Mutations in a minibinder designed against a bacterial GNAT family acetyltransferase

Target acetyltransferase: MGRELVIHALSRAKDLGVRRVGIGMIAQDTELKDWYRRIGFTEGETKAFPHLPFGVTFMSYDLEKGMPKSRY

Starting minibinder, 93 residues: MYYVQLKIRGETFRRRIPDKNAEAYRQAAKSRDSIKGVFFIGGIAVYLEKDGEIIPDKEIMLLFLLANPNAPFPENLAEYLDAPREITVVKEN

Predicted complex (target, then binder):
């Protein structure tokens, strides 16, 4: 289901010549972080920005390591 | 229960969020700010690194806006790329 959307996005990024895909998300949304981690994203820095009332956690996927495995 | 909800082309996509996160998502839905050269829309920022630069892509941004564990794959993705979108936080009992 939702994993297919992420795989489609990563495939398009690879076709565009992208090396790394990064996602910033609300730091306290630990369920979403866990989901992206299971797909293969690596959690990076969490930062505060002056105009945002929440921390932002950045996660990234290095396309040089290949695509995530499909549902199968 | 709270949801972050995306309306696009008459369709509604939503994800349940913890009650404690509702205000953060409400503020994120209002944001147009750029982080690393991309919009922070709906609580998600996306950046694509190519040749040492950050490049944009409407389709990839849309896919990540839709993505969550239970998200359906839209049948006609191309129809959504330039469509207006509305992001809200909704409470349902």
């Amino acid at each position: 289901m939702g994993r297919e959307l992420v795989i489609h996005a990563l495939s398009r990024a690879k076709d565009l010549g992208v090396r790394r895909v990064g996602i910033g998300m609300i730091a306290q949304d630990t369920e979403l972080k866990d989901w992206y981690r299971r797909i293969g994203f690596t959690e990076g820095e969490t930062k505060a920005f002056p105009h945002l009332p929440f921390g932002v956690t950045f996660m990234s996927y290095d396309l040089e390591k290949g695509m995530p495995k499909s549902r199968y | 229960m709270y949801y972050v909800q995306l309306k696009i082309r008459g369709e509604t996509f939503r994800r349940r969020i913890p009650d404690k996160n509702a205000e953060a998502y409400r503020q994120a839905a209002k944001s147009r700010d750029s982080i690393k050269g991309v919009f922070f829309i709906g609580g998600i920022a996306v950046y694509l690194e190519k040749d040492g630069e950050i490049i944009p892509d409407k389709e990839i941004m849309l896919l990540f806006l839709l993505a969550n564990p239970n998200a359906p794959f839209p049948e006609n993705l191309a129809e959504y790329l330039d469509a207006p979108r509305e992001i809200t936080v909704v409470k349902e009992n």

The site combined a strand edge, a helical face and nearby loops. The binder's third strand paired with the target backbone between Arg19 and Gly24. Its second helix lay along target Leu5 to Ala13, and its first helix met target Ile26, Asp29 and Phe54. Nothing was assayed; all structures and effects on binding were predicted by a model. Each trial mutated the baseline, the best binder up to that point.

Trial 1 combined K36Q, I60T, A71R and F73W, and was expected to reduce affinity sharply. In the second helix, the smaller, polar Thr60 lost the contact Ile60 had made with target Ala9. In the following loop, Arg71 lost a backbone hydrogen bond to target Gly2, and Trp73 left target Glu4, Leu5 and His8. A new hydrogen bond from Gln36 to target His51 apparently did not compensate.

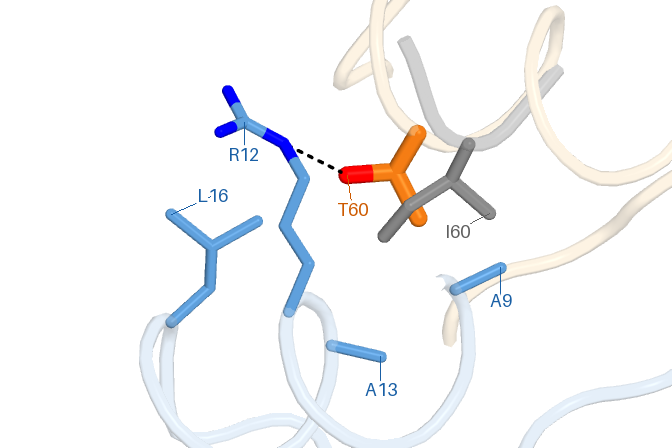
I60T beside target Ala9, Arg12, Ala13 and Leu16, with the old side chain gray, the new one orange and target residues blue. Dashes in these pictures mark polar contacts in a single prediction; the text goes by what most predictions agree on, which may be fewer bonds.

Trial 2, Q27Y, was expected to enhance affinity and became the baseline. Gln27, in the first helix, had rested against target Pro53. Tyrosine also reached target Leu52 and Phe54 and hydrogen-bonded to the backbone of target His51. An aromatic ring suits such a nonpolar loop, although the added contacts were not necessarily the cause of the gain.

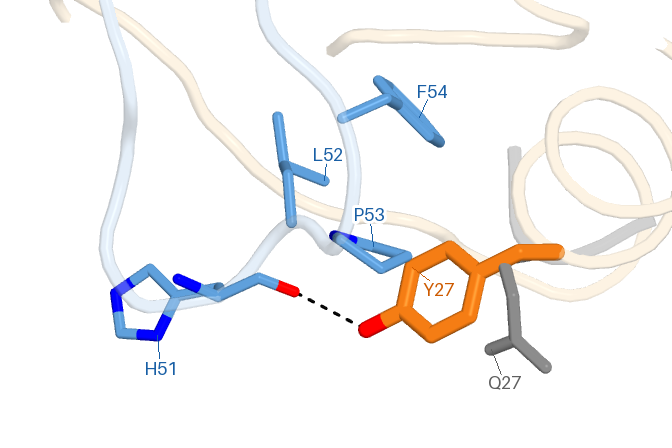
Q27Y beside target His51, Leu52, Pro53 and Phe54.

In trial 3, Y27E, A45P, N68S and P69F were expected to give a weaker binder. Glu27 retained only the contact with target Pro53, and Phe69 lost the proline's contacts with target Gly2 and Trp35. Pro45 preserved backbone pairing with target Gly24, while position 68 stayed peripheral. No single mutation could be blamed.

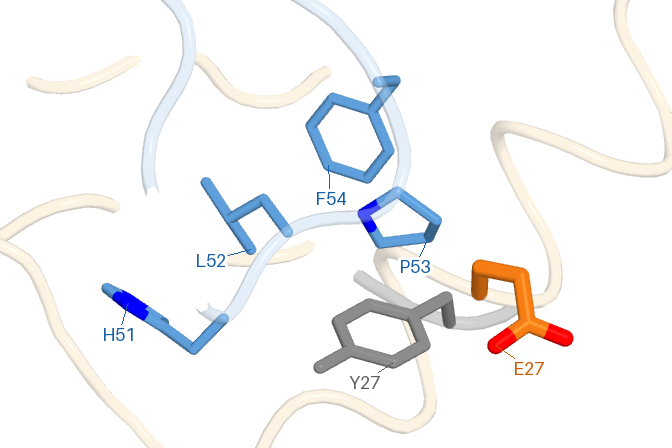
Y27E with target His51 through Phe54.

Trial 4 introduced N21P, A45Y, Y47S and I55F, with a large expected reduction in affinity. Binder positions 45 and 47 had paired with target Gly24 and Gly22, Asn21 had hydrogen-bonded to target Gln28, and Ile55 had touched target Val18. The mutant could not be placed reliably on the target, so its contacts were unknown.

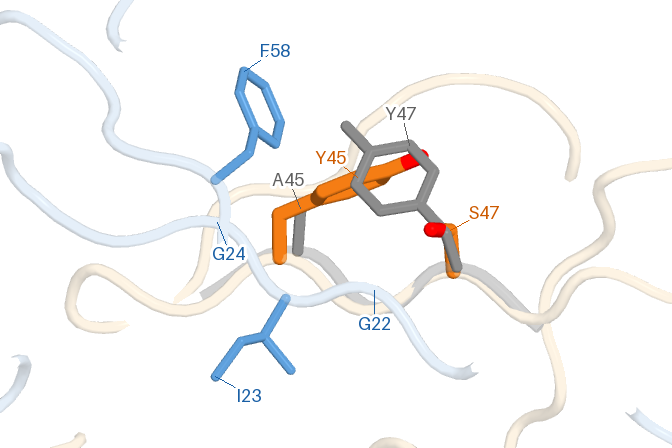
Y47S and A45Y near target Gly22, Ile23, Gly24 and Phe58.

A28L and D33N, in trial 5, were expected to reduce affinity. Leu28 extended from the first helix onto target Ile26 and Phe54, but Asn33 lost a loop contact with target Leu52. Binder Phe40 also left target Phe54 and Val56, suggesting that the added bulk may have displaced existing packing.

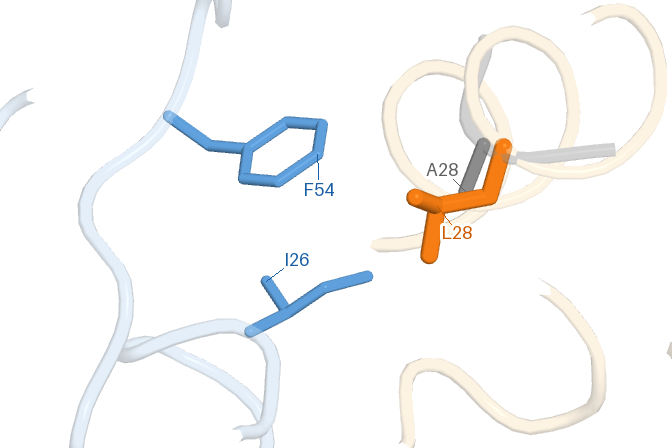
A28L beside target Ile26 and Phe54.

Trial 6, D57S with P69E, was expected to leave affinity about unchanged and was not kept. Ser57 gave up a salt bridge to target Arg12, and Glu69 lost contact with target Gly2 and Trp35. These interactions seemed dispensable, the bridge perhaps because binder Glu59 paired with the same arginine.

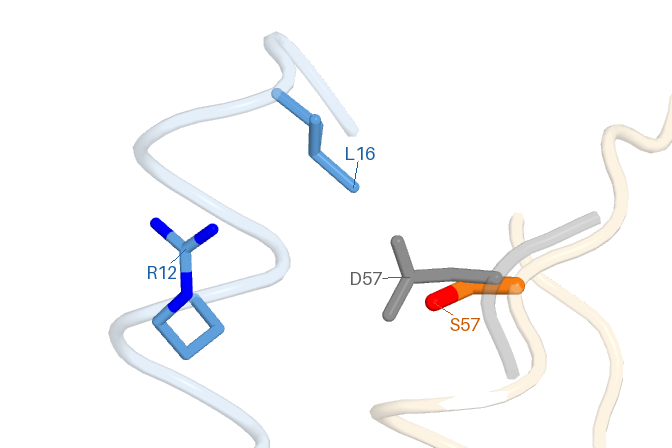
D57S near target Arg12 and Leu16.

Trial 7 tested F73M alone, and the mutant was expected to be a weaker binder. Methionine in this loop still touched target Glu4 and Leu5 but no longer target His8. Packing against the histidine, which a flat aromatic ring readily provides, may have been useful.

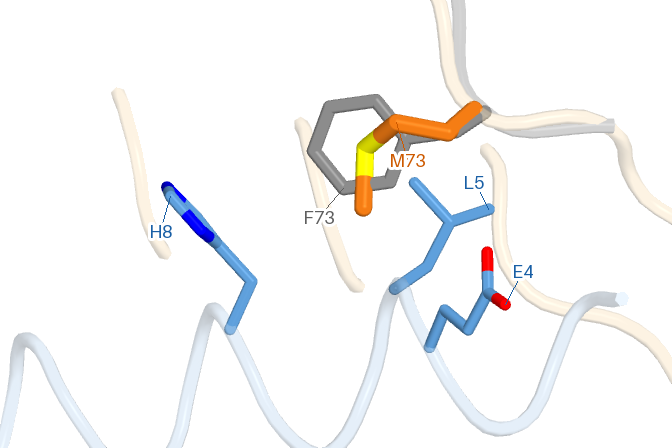
F73M beside target Glu4, Leu5 and His8.

In trial 8, N21I and F40R were expected to reduce affinity greatly. Isoleucine removed the amide of Asn21, which had hydrogen-bonded to target Gln28. Arginine brought charge to a loop position that had faced nonpolar target Met25, Phe54 and Val56. Either could have been costly, but the modelled complex was too uncertain to interpret.

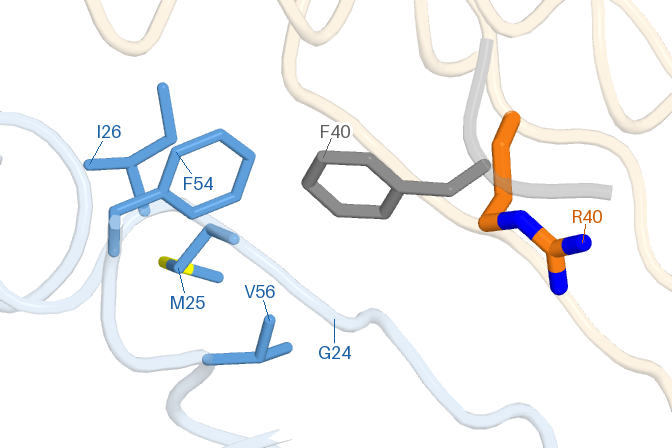
F40R near target Met25, Ile26, Phe54 and Val56.

Trial 9 paired E11K with D33E and was expected to enhance affinity; both were carried forward. The longer Glu33 kept the contact with target Leu52 and also reached target His51. Position 11, in the second strand, had no stable target contact before or after, although an indirect contribution remained possible.

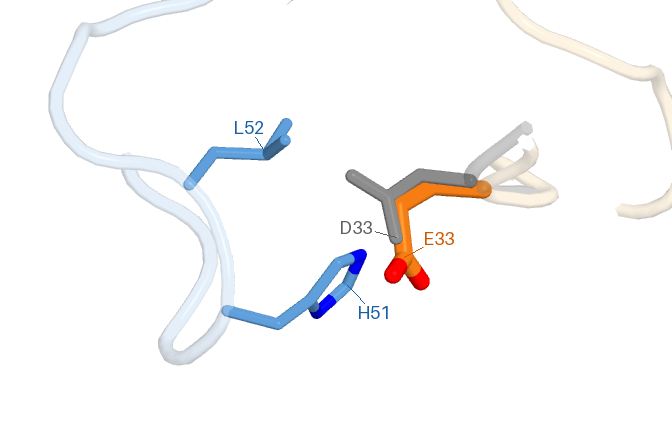
D33E beside target His51 and Leu52.

I41D and F73M, in trial 10, were expected to yield a weaker binder. Loop position 41 stayed off the interface, while Met73 again lacked the phenylalanine's contact with target His8, consistent with trial 7.

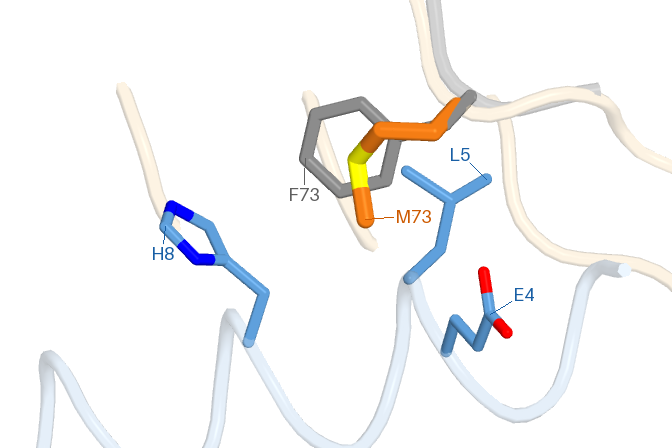
F73M with target Glu4, Leu5 and His8.

Trial 11 combined Y25W, E59V, P72F and F73L, and a much weaker binder was expected. Trp25 lost the tyrosine's hydrogen bond to target Asp29, and Val59 could form neither the salt bridge to target Arg12 nor the hydrogen bond to target His8. Leu73 reached only target Leu5, and position 72 remained marginal. The polar and packing losses could not be separated.

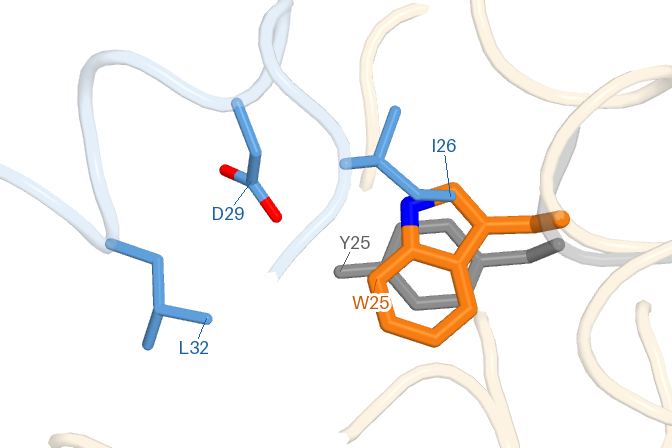
Y25W beside target Ile26, Asp29 and Leu32.

In trial 12, L48D and K50D were expected to reduce affinity substantially. In the third strand, Leu48 had covered target Val18 and Val21, and Lys50 had lain along target Leu16 to Val18, hydrogen-bonding to the backbone. Asp48 only grazed the target, and Asp50 instead formed a salt bridge with target Arg19. Short, charged side chains probably suited this nonpolar patch poorly.

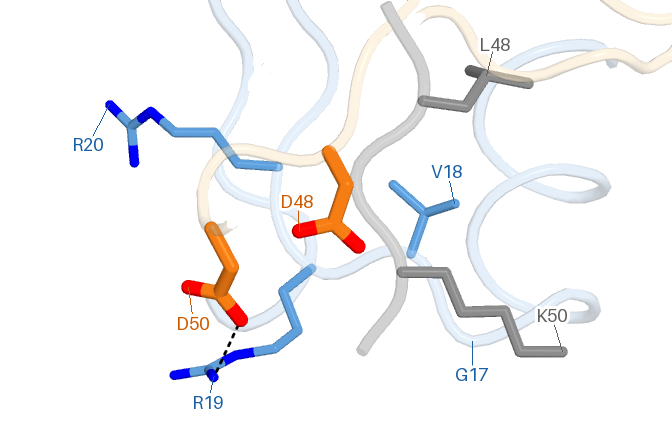
K50D and L48D near target Gly17 through Arg20, with the old binder superimposed on the new pose.

Trial 13 introduced K7R, F39P, P69H and F73M, which together were expected to enhance affinity and entered the baseline. Positions 7 and 39 made no lasting target contact before or after. His69 lost contact with target Gly2 and Trp35, while binder Ala67 settled against target Gly2 and Leu5. This time Met73 touched target Leu5 and His8, which may have made it tolerable, but the contacts did not clearly explain the gain.

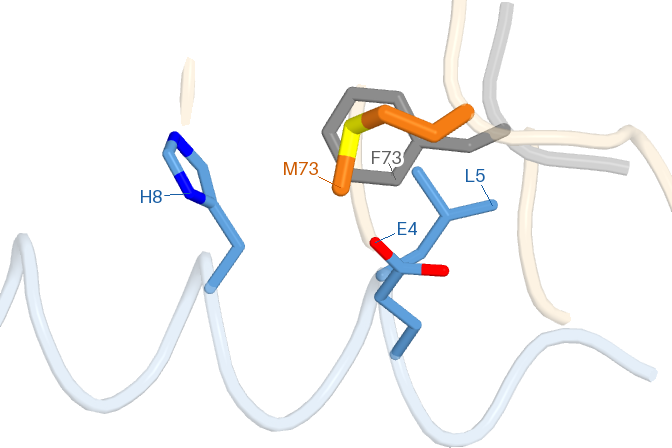
F73M near target Glu4, Leu5 and His8.

Trial 14, A45E with A67V, was expected to reduce affinity. Glu45 kept the backbone bond to target Gly24, and Val67, in the second helix, exchanged target Gly2 for target Val6 and Trp35. Binder Lys50 lost some packing. Charge on the paired strand or crowding at the helix might have been responsible.

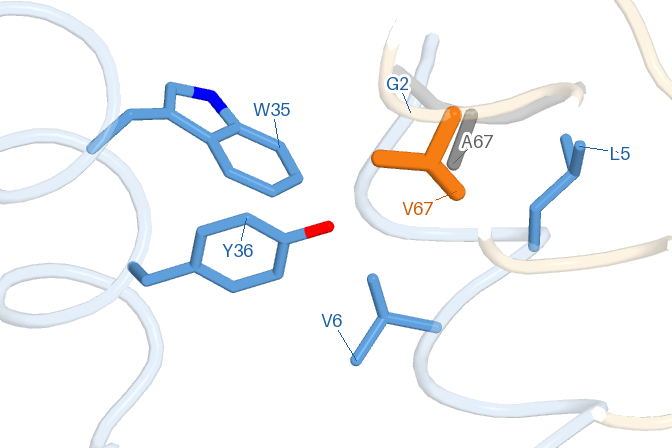
A67V among target Gly2, Leu5, Val6, Trp35 and Tyr36.

E59D, L63V, F64N and L66Q, in trial 15, were expected to produce a far weaker binder. Phe64 had filled a hydrophobic pocket lined by target Val6, Ala9, Val21, Ile23, Tyr36 and Phe41; asparagine offered only a hydrogen bond to target Tyr36. Asp59 kept its salt bridge, Val63 shifted from target His8 to Leu5, and position 66 stayed peripheral. The vacated pocket was the likeliest cause, though F64N was not tested alone.

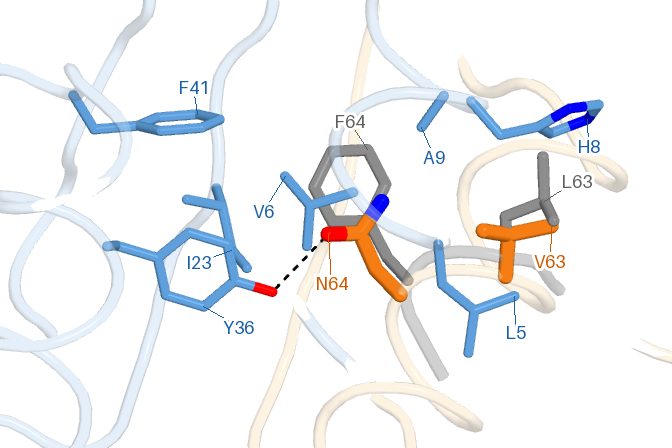
F64N and L63V with target Val6, His8, Ala9, Ile23, Tyr36 and Phe41.

Trial 16 combined Y25K, F40M, E49D and M73Q, and was expected to reduce affinity markedly. Lys25 replaced a hydrogen bond to target Asp29 with a salt bridge, and Gln73 traded packing on target His8 for a hydrogen bond. Met40 still touched target Phe54, and Asp49 preserved strand pairing. These modest changes did not explain so large an effect.

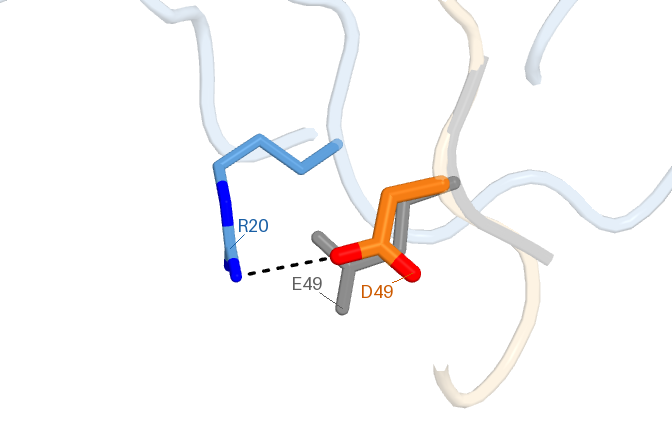
E49D beside target Arg20.

For A45G, in trial 17, no appreciable change in affinity was expected, and the baseline stood. Glycine retained the hydrogen bond to target Gly24, suggesting that the backbone mattered more here than alanine's methyl group.

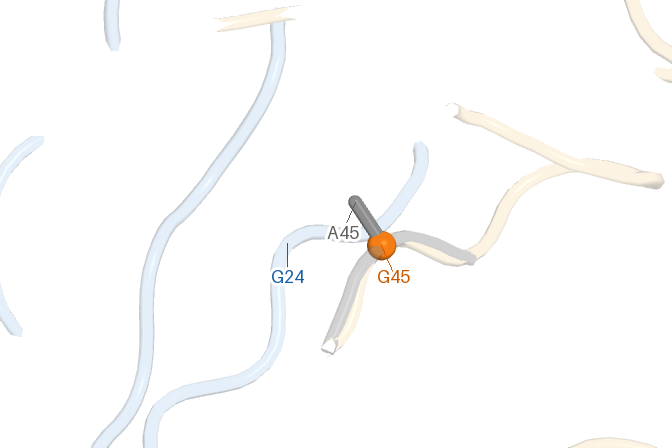
A45G beside target Gly24.

Trial 18, Y47F with A71V, was expected to bind about as well as the baseline and was not adopted. Phe47 preserved pairing with target Gly22 and packing against target Phe58, so the hydroxyl appeared unnecessary. Position 71 still only brushed target Leu5.

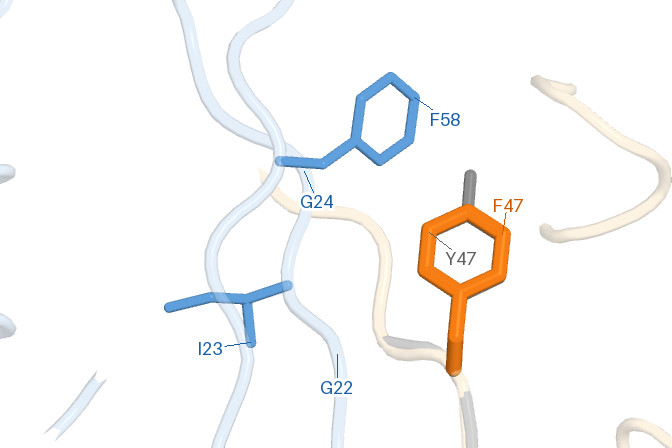
Y47F near target Gly22, Ile23, Gly24 and Phe58.

In trial 19, Y27K was expected to leave affinity essentially unchanged, and tyrosine was retained. Lysine touched only target Pro53, as the original glutamine had. The tyrosine's wider contacts therefore seemed inessential in this background and could not fully account for trial 2.

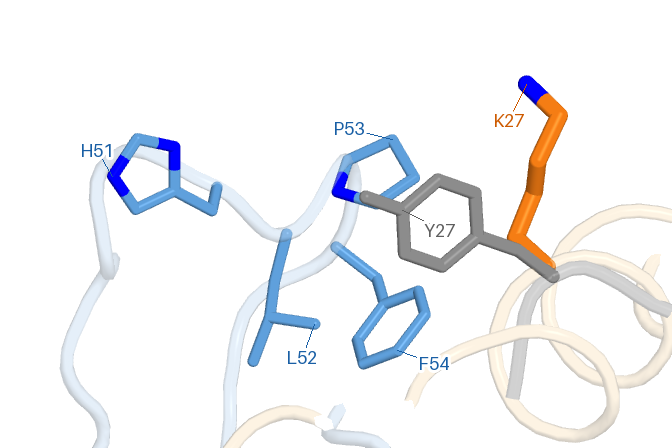
Y27K beside target His51 through Phe54.

The best design came from trial 13 and carried K7R, E11K, Q27Y, D33E, F39P, P69H and F73M. Its interface was confidently modelled, and it was expected to be a much stronger binder than the starting design.

Final minibinder: MYYVQLRIRGKTFRRRIPDKNAEAYRYAAKSRESIKGVPFIGGIAVYLEKDGEIIPDKEIMLLFLLANHNAPMPENLAEYLDAPREITVVKEN

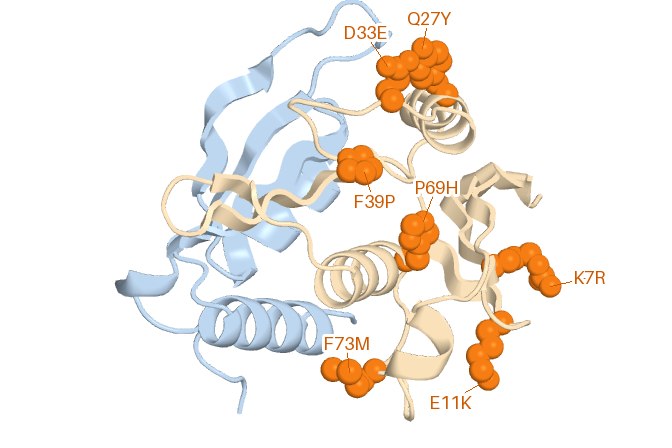
The final complex, with the target pale blue, the binder pale orange and mutated side chains as orange spheres.

Overall, the predictions favored a binder that paired with the target strand through backbone positions 45, 47 and 49 and surrounded it with nonpolar packing: Phe64 in the pocket, Leu48 on target Val18 and Val21, Ile60 on the target helix and Phe40 against target Phe54. They also favored keeping an acid at binder position 59 opposite target Arg12, and Tyr25 opposite target Asp29. Tyrosine or lysine served at position 27, glutamate at 33 accompanied a predicted gain, and position 73 fared best with a nonpolar side chain reaching target His8. The predictions disfavored variants that put polar or charged residues at binder positions 40, 48, 60 or 64, or extra bulk at 28 or 67, even when new contacts formed. Most of these preferences were inferred from combined mutations, so the share of each position remained uncertain.